The starting design is an 88-residue helical minibinder directed against a ricin B lectin domain-containing protein from Actinomycetes.

Target sequence: MRRVFGSRVSRRVAALTVAAAWLGAAQTVSASATAEAYQTTITHSQSGKCLDGSLSQGVRLVSCDSGAYQQWIVSVSSAATIKHVQSGKCLDGSASQGIRLITCDGGTYQQWNTNLPGYVVKHVQSGKCLDGSVSQGVRLITCSGANYQAWYL

Starting binder sequence: MDKVELLVEFIEEVNREEGNPPFTPEEREEVREAVERIREIIATFASEEQQYIYAANQVGKLFVKLKKPISLEGALRIALRFVEVHLQ

In silico complex, binder last:
Amino acid sequence: MRRVFGSRVSRRVAALTVAAAWLGAAQTVSASATAEAYQTTITHSQSGKCLDGSLSQGVRLVSCDSGAYQQWIVSVSSAATIKHVQSGKCLDGSASQGIRLITCDGGTYQQWNTNLPGYVVKHVQSGKCLDGSVSQGVRLITCSGANYQAWYL
Amino acid sequence: MDKVELLVEFIEEVNREEGNPPFTPEEREEVREAVERIREIIATFASEEQQYIYAANQVGKLFVKLKKPISLEGALRIALRFVEVHLQ
């Protein structure tokens, strides 16, 4: 059997060690740099559809367009907010209410780990994953690693 | 040394390895535009991990737009290449 090597993390270890040493001096620059926000569409991997927010219809998977209802402000963080641009509201998850757009409150129900391998978007308070289904919509479901739970941010 | 073209060529190689047909000229222009935008945004991040994760997400979106499949490993290889080229 041929040996397959390759950890891209391993190939970068020496460079990351040097960068971390230099960033030790740049640590005063900051935690905010590690949480840089950006505007994006959120694409569901398996369906190719986009996360769409509507105050009247809630959070849905719909065909991707270039419209404001499909623009989100996100970051790469263990506790990111996911903010809907058009409404100014935040993606909120709860066991009783599922996925909604709610006034941003900074609470753990509106915090998402977007810094996990496999394109997972994990709800901090519940530990469940953002899940998309054409037939069932957008939900919080036990994390499974399935393509229904992979999102491109 | 045109770093954009280097990245476009790498994405073409991964596309071929995924079993996809070669990019048409129009698709190649879309790839080039995506490469330029990804490079612009990752330059604003201080963390190599944030650069890598951002790039991996944008590669996924690119292939959805091109209507071509890409494996997680293929997308992560491209994302790593973005970070490597950025650090050169």
């Amino acid at each position: 059997m041929r040996r397959v090597f390759g950890s891209r993390v391993s190939r970068r270890v020496a460079a990351l060690t040097v960068a971390a040493a230099w960033l030790g001096a740049a640590q005063t620059v900051s935690a905010s740099a590690t949480a840089e926000a950006y505007q994006t569409t959120i694409t569901h991997s398996q369906s190719g559809k986009c996360l769409d927010g509507s105050l009247s219809q809630g959070v849905r998977l719909v065909s991707c367009d270039s419209g404001a209802y499909q623009q989100w402000i996100v970051s790469v963080s263990s506790a990111a907010t996911i903010k809907h641009v058009q409404s100014g509201k935040c993606l909120d998850g709860s066991a009783s209410q599922g996925i909604r757009l709610i006034t941003c409150d900074g609470g753990t129900y509106q915090q998402w780990n977007t810094n996990l391998p496999g394109y997972v978007v994990k709800h901090v308070q519940s530990g469940k994953c953002l899940d998309g289904s054409v037939s069932q919509g957008v939900r919080l479901i036990t994390c499974s690693g399935a393509n229904y739970q992979a999102w491109y941010l | 040394m045109d770093k954009v073209e280097l990245l476009v060529e790498f994405i073409e190689e991964v596309n071929r390895e995924e079993g996809n047909p070669p990019f048409t000229p129009e698709e190649r222009e879309e790839v080039r535009e995506a490469v330029e935008r990804i490079r612009e945004i990752i330059a604003t991040f201080a963390s190599e991990e944030q650069q890598y994760i951002y790039a991996a997400n944008q590669v996924g979106k690119l292939f959805v737009k091109l209507k071509k499949p890409i494996s997680l490993e293929g997308a992560l290889r491209i994302a790593l290449r973005f970070v490597e080229v950025h650090l050169q």

All structures described here are computed models, and every effect on binding is a prediction rather than a measurement.

The binder rests on the target mainly through helix 3. Its Asn57 and Lys61 both lie against target Tyr152 and Leu153, and Asn57 also meets target Tyr119. Binder Asn57 and Gln58 hydrogen-bond to the backbone of target Leu153, and binder Lys61 to target Thr40 and the Thr41 backbone. Along the same helix, Ile53 touches target Val76, Tyr54 touches target Tyr38, and Val64 touches target Gly48 and Tyr152. In the preceding loop, Phe45 sits against target Glu36 and Tyr38. Helix 4 adds Leu72 at target Gly118 and Tyr119, and Glu84 and Leu87 at target Arg12. All mutations are in the binder, each made on the running best.

## Design 1

Glutamate in place of Gln50, with arginine in place of Lys61, gives a large predicted loss in complex formation. The variant cannot be placed reliably on the target. Gln50 only grazes target residues, but these include Glu36, which could repel a glutamate. The broad guanidinium of arginine may also fit poorly where lysine bonds to target Thr40 and Thr41. The two effects cannot be separated, and the starting design is kept.

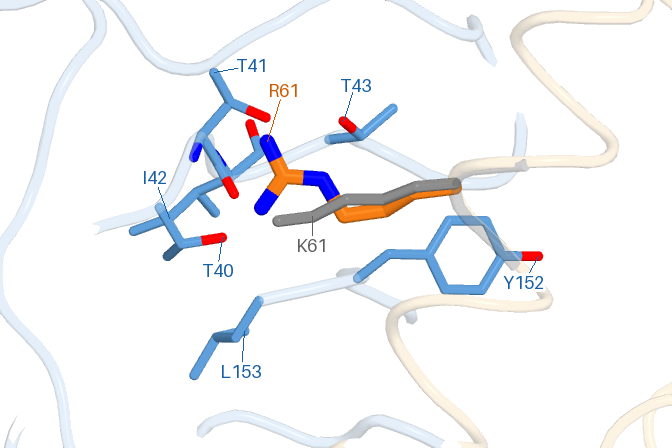
Arginine in place of Lys61, laid onto the earlier pose near target Thr40, Thr41 and Tyr152, with the old side chain gray, the new one orange and target residues blue. Dashes in these pictures mark polar contacts in a single prediction; the text counts only contacts that most of the models share.

## Design 2

Swapped into the running best, isoleucine in place of Phe45 is predicted to impair binding severely. The phenyl ring lies against target Glu36 and Tyr38, whereas isoleucine finds no lasting contact. Hydrophobicity alone appears insufficient, probably because a short, branched side chain lacks the reach and flat face of a ring. Phe45 stays.

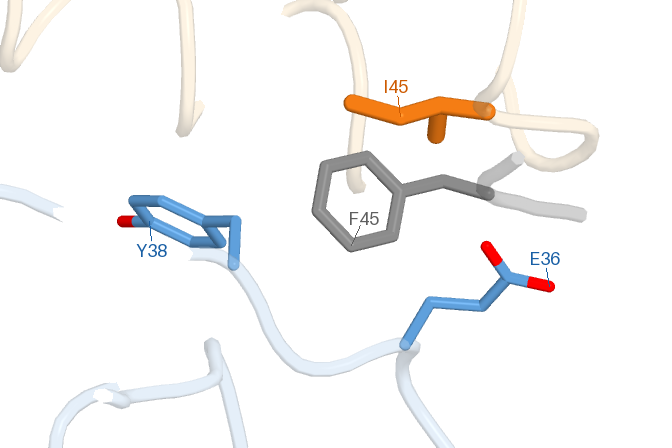
Isoleucine in place of Phe45, with target Glu36 and Tyr38.

## Design 3

Introduced together, isoleucine in place of Tyr54 and phenylalanine in place of Gly60 are a setback for modelled binding. Ile54 still meets target Tyr38 and adds Val76, while Phe60 covers target Tyr119 and Tyr152. The binder shifts, however, losing the backbone hydrogen bond from its Ala56 to target Tyr119 and the packing of its Asn57 against target Leu153. The added contacts may not repay that disturbance, and neither mutation is kept.

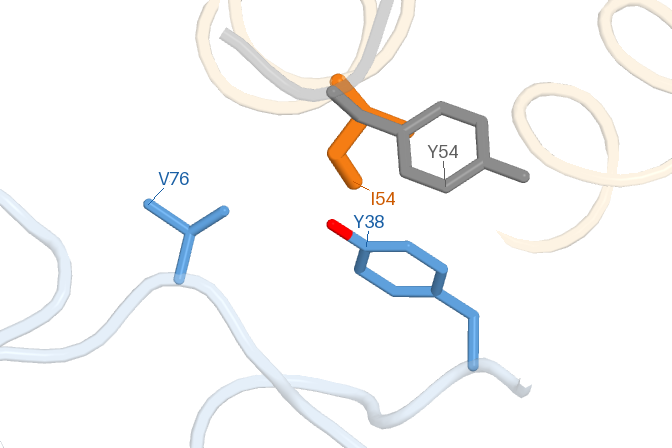
Isoleucine in place of Tyr54, with target Tyr38 and Val76.

## Design 4

Serine in place of Ala46 gives a predicted gain in complex formation. Alanine at this loop position has no stable partner, but serine hydrogen-bonds to target Glu36 through both its side chain and its backbone. A small hydroxyl suits a neighbouring carboxylate and plausibly secures the loop beside binder Phe45. This design becomes the running best.

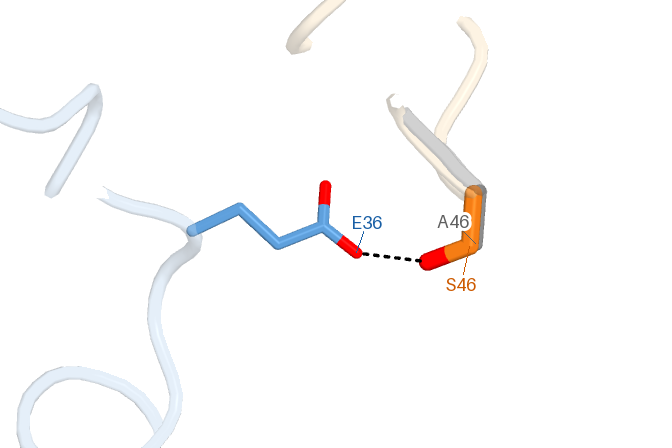
Serine in place of Ala46 beside target Glu36, with the old binder laid onto the new pose.

## Design 5

Swapped into the running best, aspartate in place of Phe45 greatly impairs computed binding. No dependable arrangement of the complex emerges. The likely cost is twofold: the ring that covers target Glu36 and Tyr38 is gone, and a negative charge arrives beside that glutamate. The mutation is discarded.

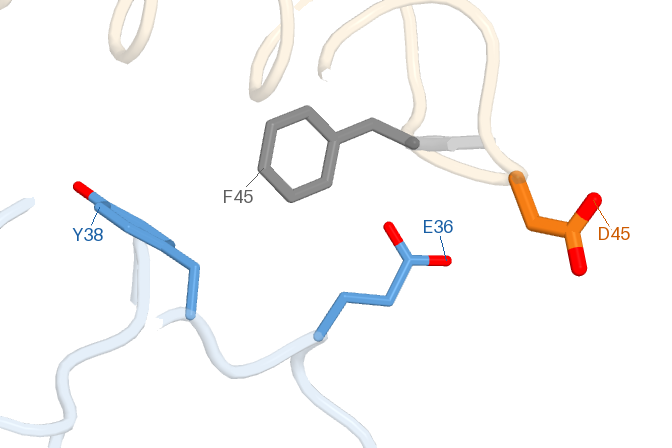
Aspartate in place of Phe45, laid onto the earlier pose near target Glu36 and Tyr38.

## Design 6

Introduced into this binder, leucine in place of Asn57 is a major predicted setback for binding. Asparagine nestles among target Tyr119, Tyr152 and Leu153 and bonds to the Leu153 backbone. Leucine is similar in size but cannot make that bond, and the binder adopts a different pose with Leu57 against target Val18. The amide thus appears to help locate helix 3, and it is retained.

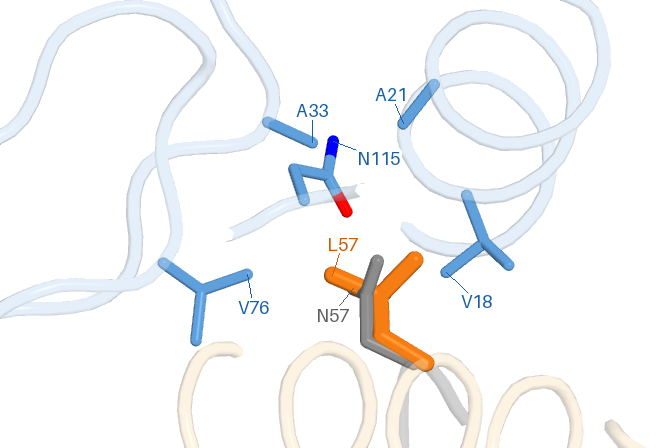
Leucine in place of Asn57 near target Val18, Val76 and Asn115, with the old binder laid onto the new pose.

## Design 7

Histidine in place of Gly60, with aspartate in place of Leu72, brings a computed gain in complex formation. Where glycine scarcely reaches the target, histidine lies against target Tyr119 and Tyr152 and hydrogen-bonds to Tyr119. Asp72 preserves leucine's contact with that tyrosine and adds a hydrogen bond. The binder shifts, bringing its Lys61 and Val64 onto target Thr43 while its Glu49 and Ala56 lose hydrogen bonds. Polar partners seem to suit target Tyr119, although neither mutation can be credited alone. Both are carried forward.

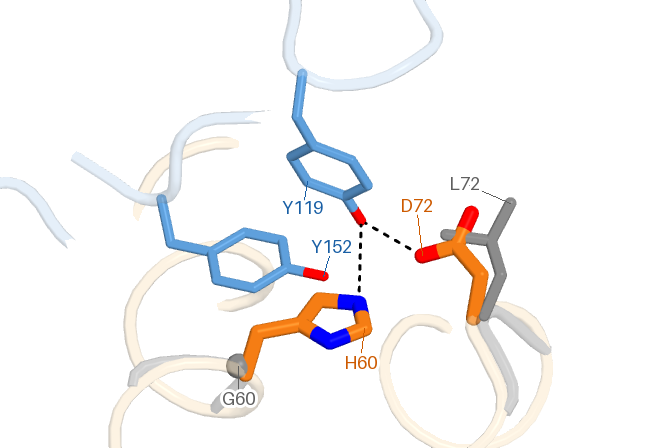
Histidine in place of Gly60 and aspartate in place of Leu72 near target Tyr119 and Tyr152, with the old binder laid onto the new pose.

## Design 8

Swapped into the running best, isoleucine in place of His60 and serine in place of Lys61 sharply weaken predicted binding. The binder docks differently, with Ile60 just brushing target Pro117 and Ser61 bonding to the backbone of target Gly118 and Tyr119. Removing the ring and the long amine together probably releases helix 3 from its site. Both mutations are dropped.

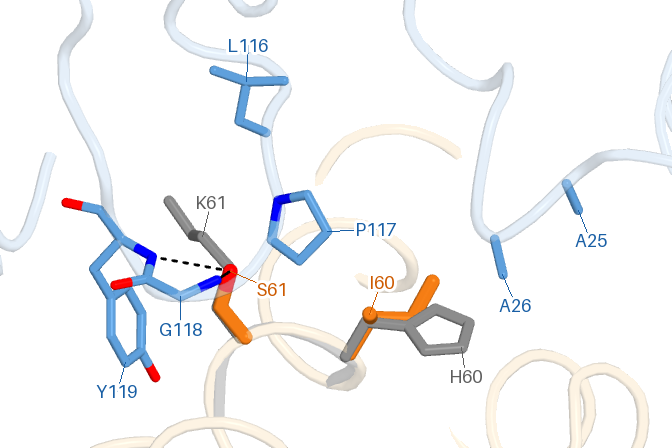
Isoleucine in place of His60 and serine in place of Lys61 near target Pro117, Gly118 and Tyr119, with the old binder laid onto the new pose.

## Design 9

Introduced together, phenylalanine in place of Tyr54 and methionine in place of Asp72 are a large setback for expected binding. Phe54 keeps contact with target Tyr38 and gains Val76, but Met72 only skims target Tyr119, without a hydrogen bond. As the binder shifts, new contacts form around target Glu36 and Tyr38, while its Val64 leaves target Thr43 and Gly48. The exchange appears unfavorable, and the running best stands.

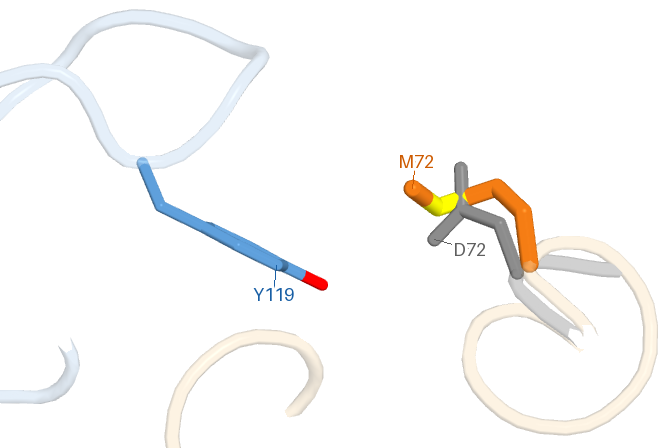
Methionine in place of Asp72, with target Tyr119.

## Design 10

Serine in place of Gln50, with arginine in place of Lys61, causes a large modelled loss in complex formation. Position 50 remains marginal. Arg61 bonds to target Thr41 but lacks lysine's bonds to Thr40 and the Thr41 backbone, and in the shifted pose binder Asp72 loses its bond to target Tyr119. Arginine is a plausible cause, though not an isolated one. Neither mutation is kept.

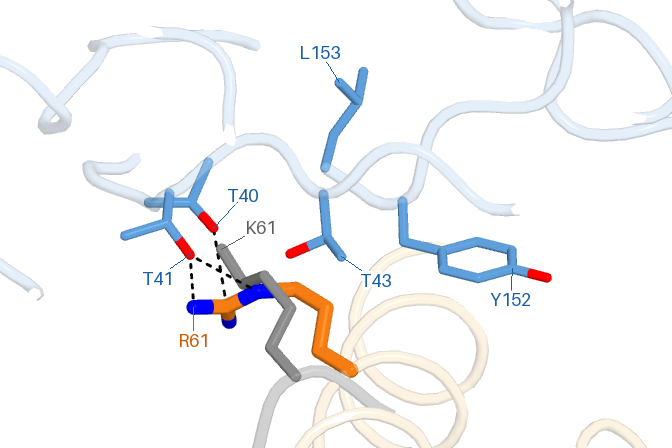
Arginine in place of Lys61, with target Thr40, Thr41, Thr43 and Tyr152.

## Design 11

Swapped into the running best, aspartates in place of Glu48 and Gln50 are predicted to impair binding. Position 48 gives up only a faint contact with target Leu16. Asp50, however, puts a negative charge close to target Glu36, and the binder shifts. Repulsion is the likeliest explanation, and the pair is set aside.

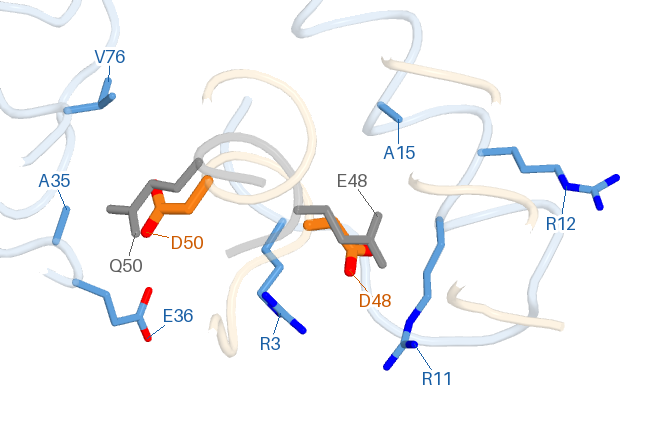
Aspartates in place of Glu48 and Gln50, with target residues including Arg12, Glu36 and Val76.

## Design 12

Introduced into this binder, serine in place of Glu49 and arginine in place of Lys61 are a severe predicted setback. Position 49 stays at the fringe of target Asn115, and this time Arg61 keeps the bonds to target Thr40 and Thr41. The shifted binder gains some contacts and loses others, which does not explain so large a drop. All three arginine designs fare badly, suggesting a preference for lysine, although each carries a second mutation. The running best is unchanged.

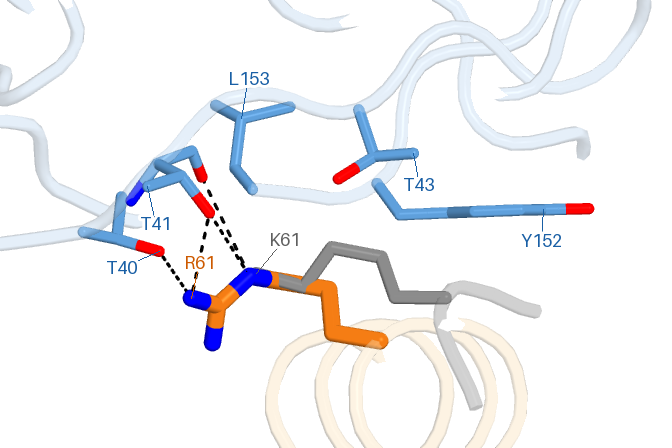
Arginine in place of Lys61, with target Thr40, Thr41, Tyr152 and Leu153.

## Design 13

Tryptophan in place of His60, with lysine in place of Asp72, gives a large computed loss in complex formation. Tryptophan reproduces histidine's contacts with target Tyr119 and Tyr152, but Lys72 has no steady partner, and binder Lys61 and Val64 move off target Thr43. Either the bulkier ring or the charge reversal could be responsible. Neither is adopted.

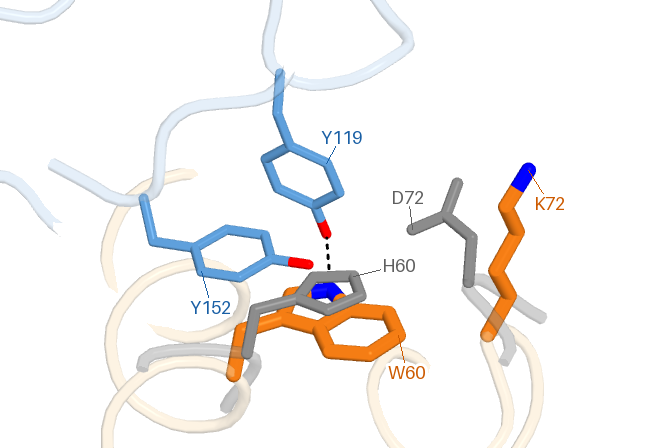
Tryptophan in place of His60 and lysine in place of Asp72, with target Tyr119 and Tyr152.

## Design 14

Swapped into the running best, leucines in place of Glu48 and His60 weaken modelled binding. Leu48 hardly meets the target. Leu60 still lies against target Tyr119 and Tyr152 but offers no hydrogen bond, and binder Asn57 slips off Tyr119. Filling this space with a nonpolar group may not be enough. Both mutations are dropped.

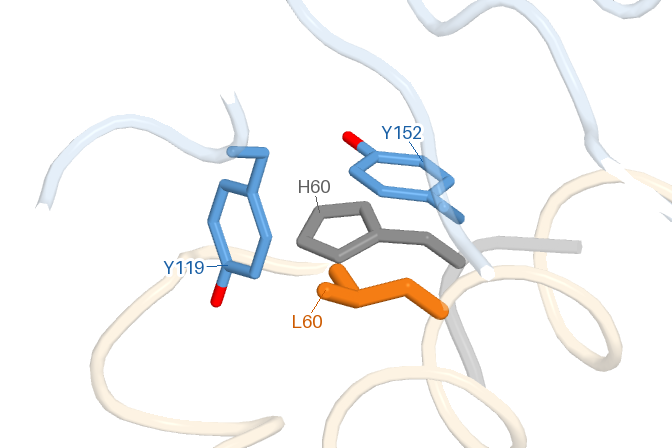
Leucine in place of His60, with target Tyr119 and Tyr152.

## Design 15

Introduced together, tyrosine in place of Phe45 and proline in place of Leu76 are a predicted setback for binding. Tyr45 bonds to the backbone of target Glu36 and Val76 but leaves Tyr38, and helix 3 loses packing against target Thr43 and Leu153. Pro76 loses leucine's light contact with target Tyr119 and, lacking a backbone NH, may distort helix 4. Either mutation could account for the result, and neither is kept.

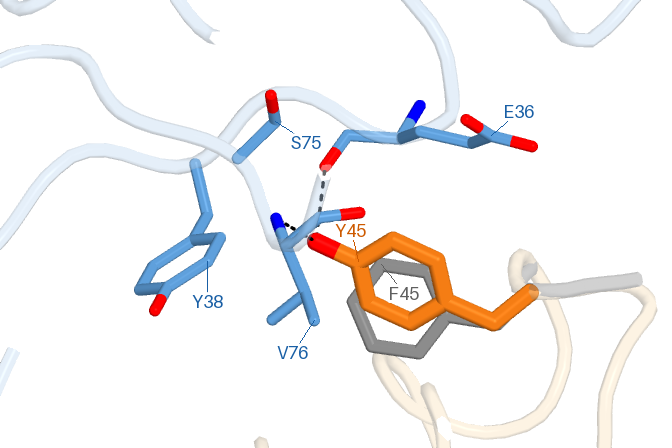
Tyrosine in place of Phe45 near target Glu36, Tyr38 and Val76, with the old binder laid onto the new pose.

## Design 16

Glutamine in place of Glu9, with threonine in place of Gln50, yields a predicted gain in complex formation. Their own contacts do not explain it: position 9 has no stable partner, and Thr50, like glutamine, only grazes target Glu36 and Val76. The benefit may be indirect, since the binder shifts to bond its Ser47 backbone to target Glu36 and its Glu49 to target Asn115, while its Asp72 leaves target Tyr119. Both mutations enter the running best.

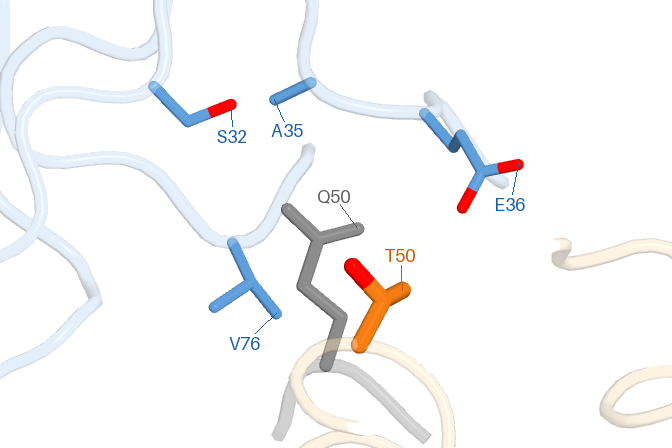
Threonine in place of Gln50, with target Ala35, Glu36 and Val76.

## Design 17

Swapped into the running best, phenylalanine in place of Tyr52 and glutamate in place of Leu76 leave predicted binding about the same. Beforehand, Tyr52 rests on target Val18 and Ala19, and Leu76 on target Trp22 and Leu23. These contacts disappear, and Glu76 bonds to target Tyr119 as binder His60 loses its own bond there. The changes may offset one another, or this target helix may contribute little. The pair is not carried forward.

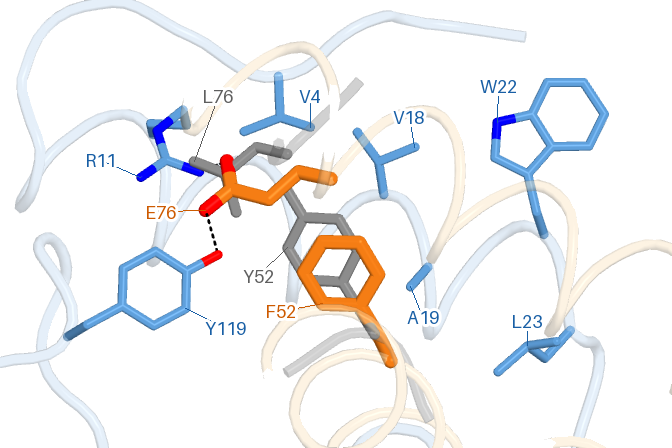
Phenylalanine in place of Tyr52 and glutamate in place of Leu76, with target Val18, Ala19, Trp22, Leu23 and Tyr119.

## Design 18

Introduced alone, phenylalanine in place of Tyr52 is an essentially neutral change for computed binding. The ring still meets target Val18 but no longer Ala19, and binder Ser47 loses its backbone bond to target Glu36. The hydroxyl appears dispensable, but its removal offers no clear advantage, so Tyr52 stays.

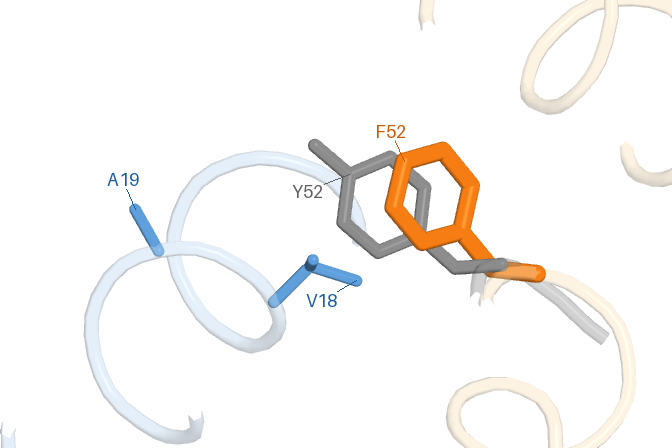
Phenylalanine in place of Tyr52, with target Val18 and Ala19.

## The final design and the target's preferences

The overall best is design 16, which has a confidently modelled interface and is predicted to bind far better than the start. It carries glutamine in place of Glu9, serine in place of Ala46, threonine in place of Gln50, histidine in place of Gly60 and aspartate in place of Leu72.

Final binder sequence: MDKVELLVQFIEEVNREEGNPPFTPEEREEVREAVERIREIIATFSSEETQYIYAANQVHKLFVKLKKPISDEGALRIALRFVEVHLQ

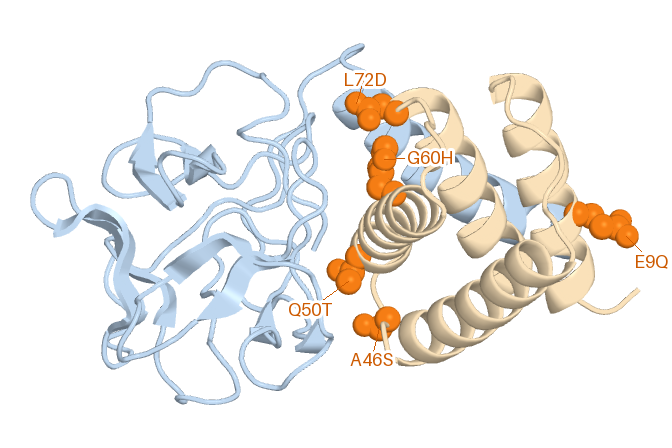
The whole final complex, with the target pale blue, the binder pale orange and side chains that differ from the start shown as orange spheres.

The predictions favor a helix 3 whose central side chains both pack and hydrogen-bond: an amide at 57 for the backbone of target Leu153, histidine at 60 for target Tyr119 and Tyr152, and lysine at 61 for target Thr40 and Thr41. Binder Ile53, Tyr54 and Val64 supply the surrounding packing. In the loop, the models favor phenylalanine at 45 against target Glu36 and Tyr38, and a small hydroxyl at 46 for Glu36. Position 52 accepts tyrosine or phenylalanine. The preferences at 45, 46 and 57 rest on single mutations, whereas those for His60, Lys61, Asp72 and Thr50 are inferred from pairs.

The predictions disfavor isoleucine or aspartate at 45 and leucine at 57. Less certainly, they also argue against acidic residues at 50 near target Glu36, purely nonpolar side chains at 60, and arginine as a substitute for lysine at 61.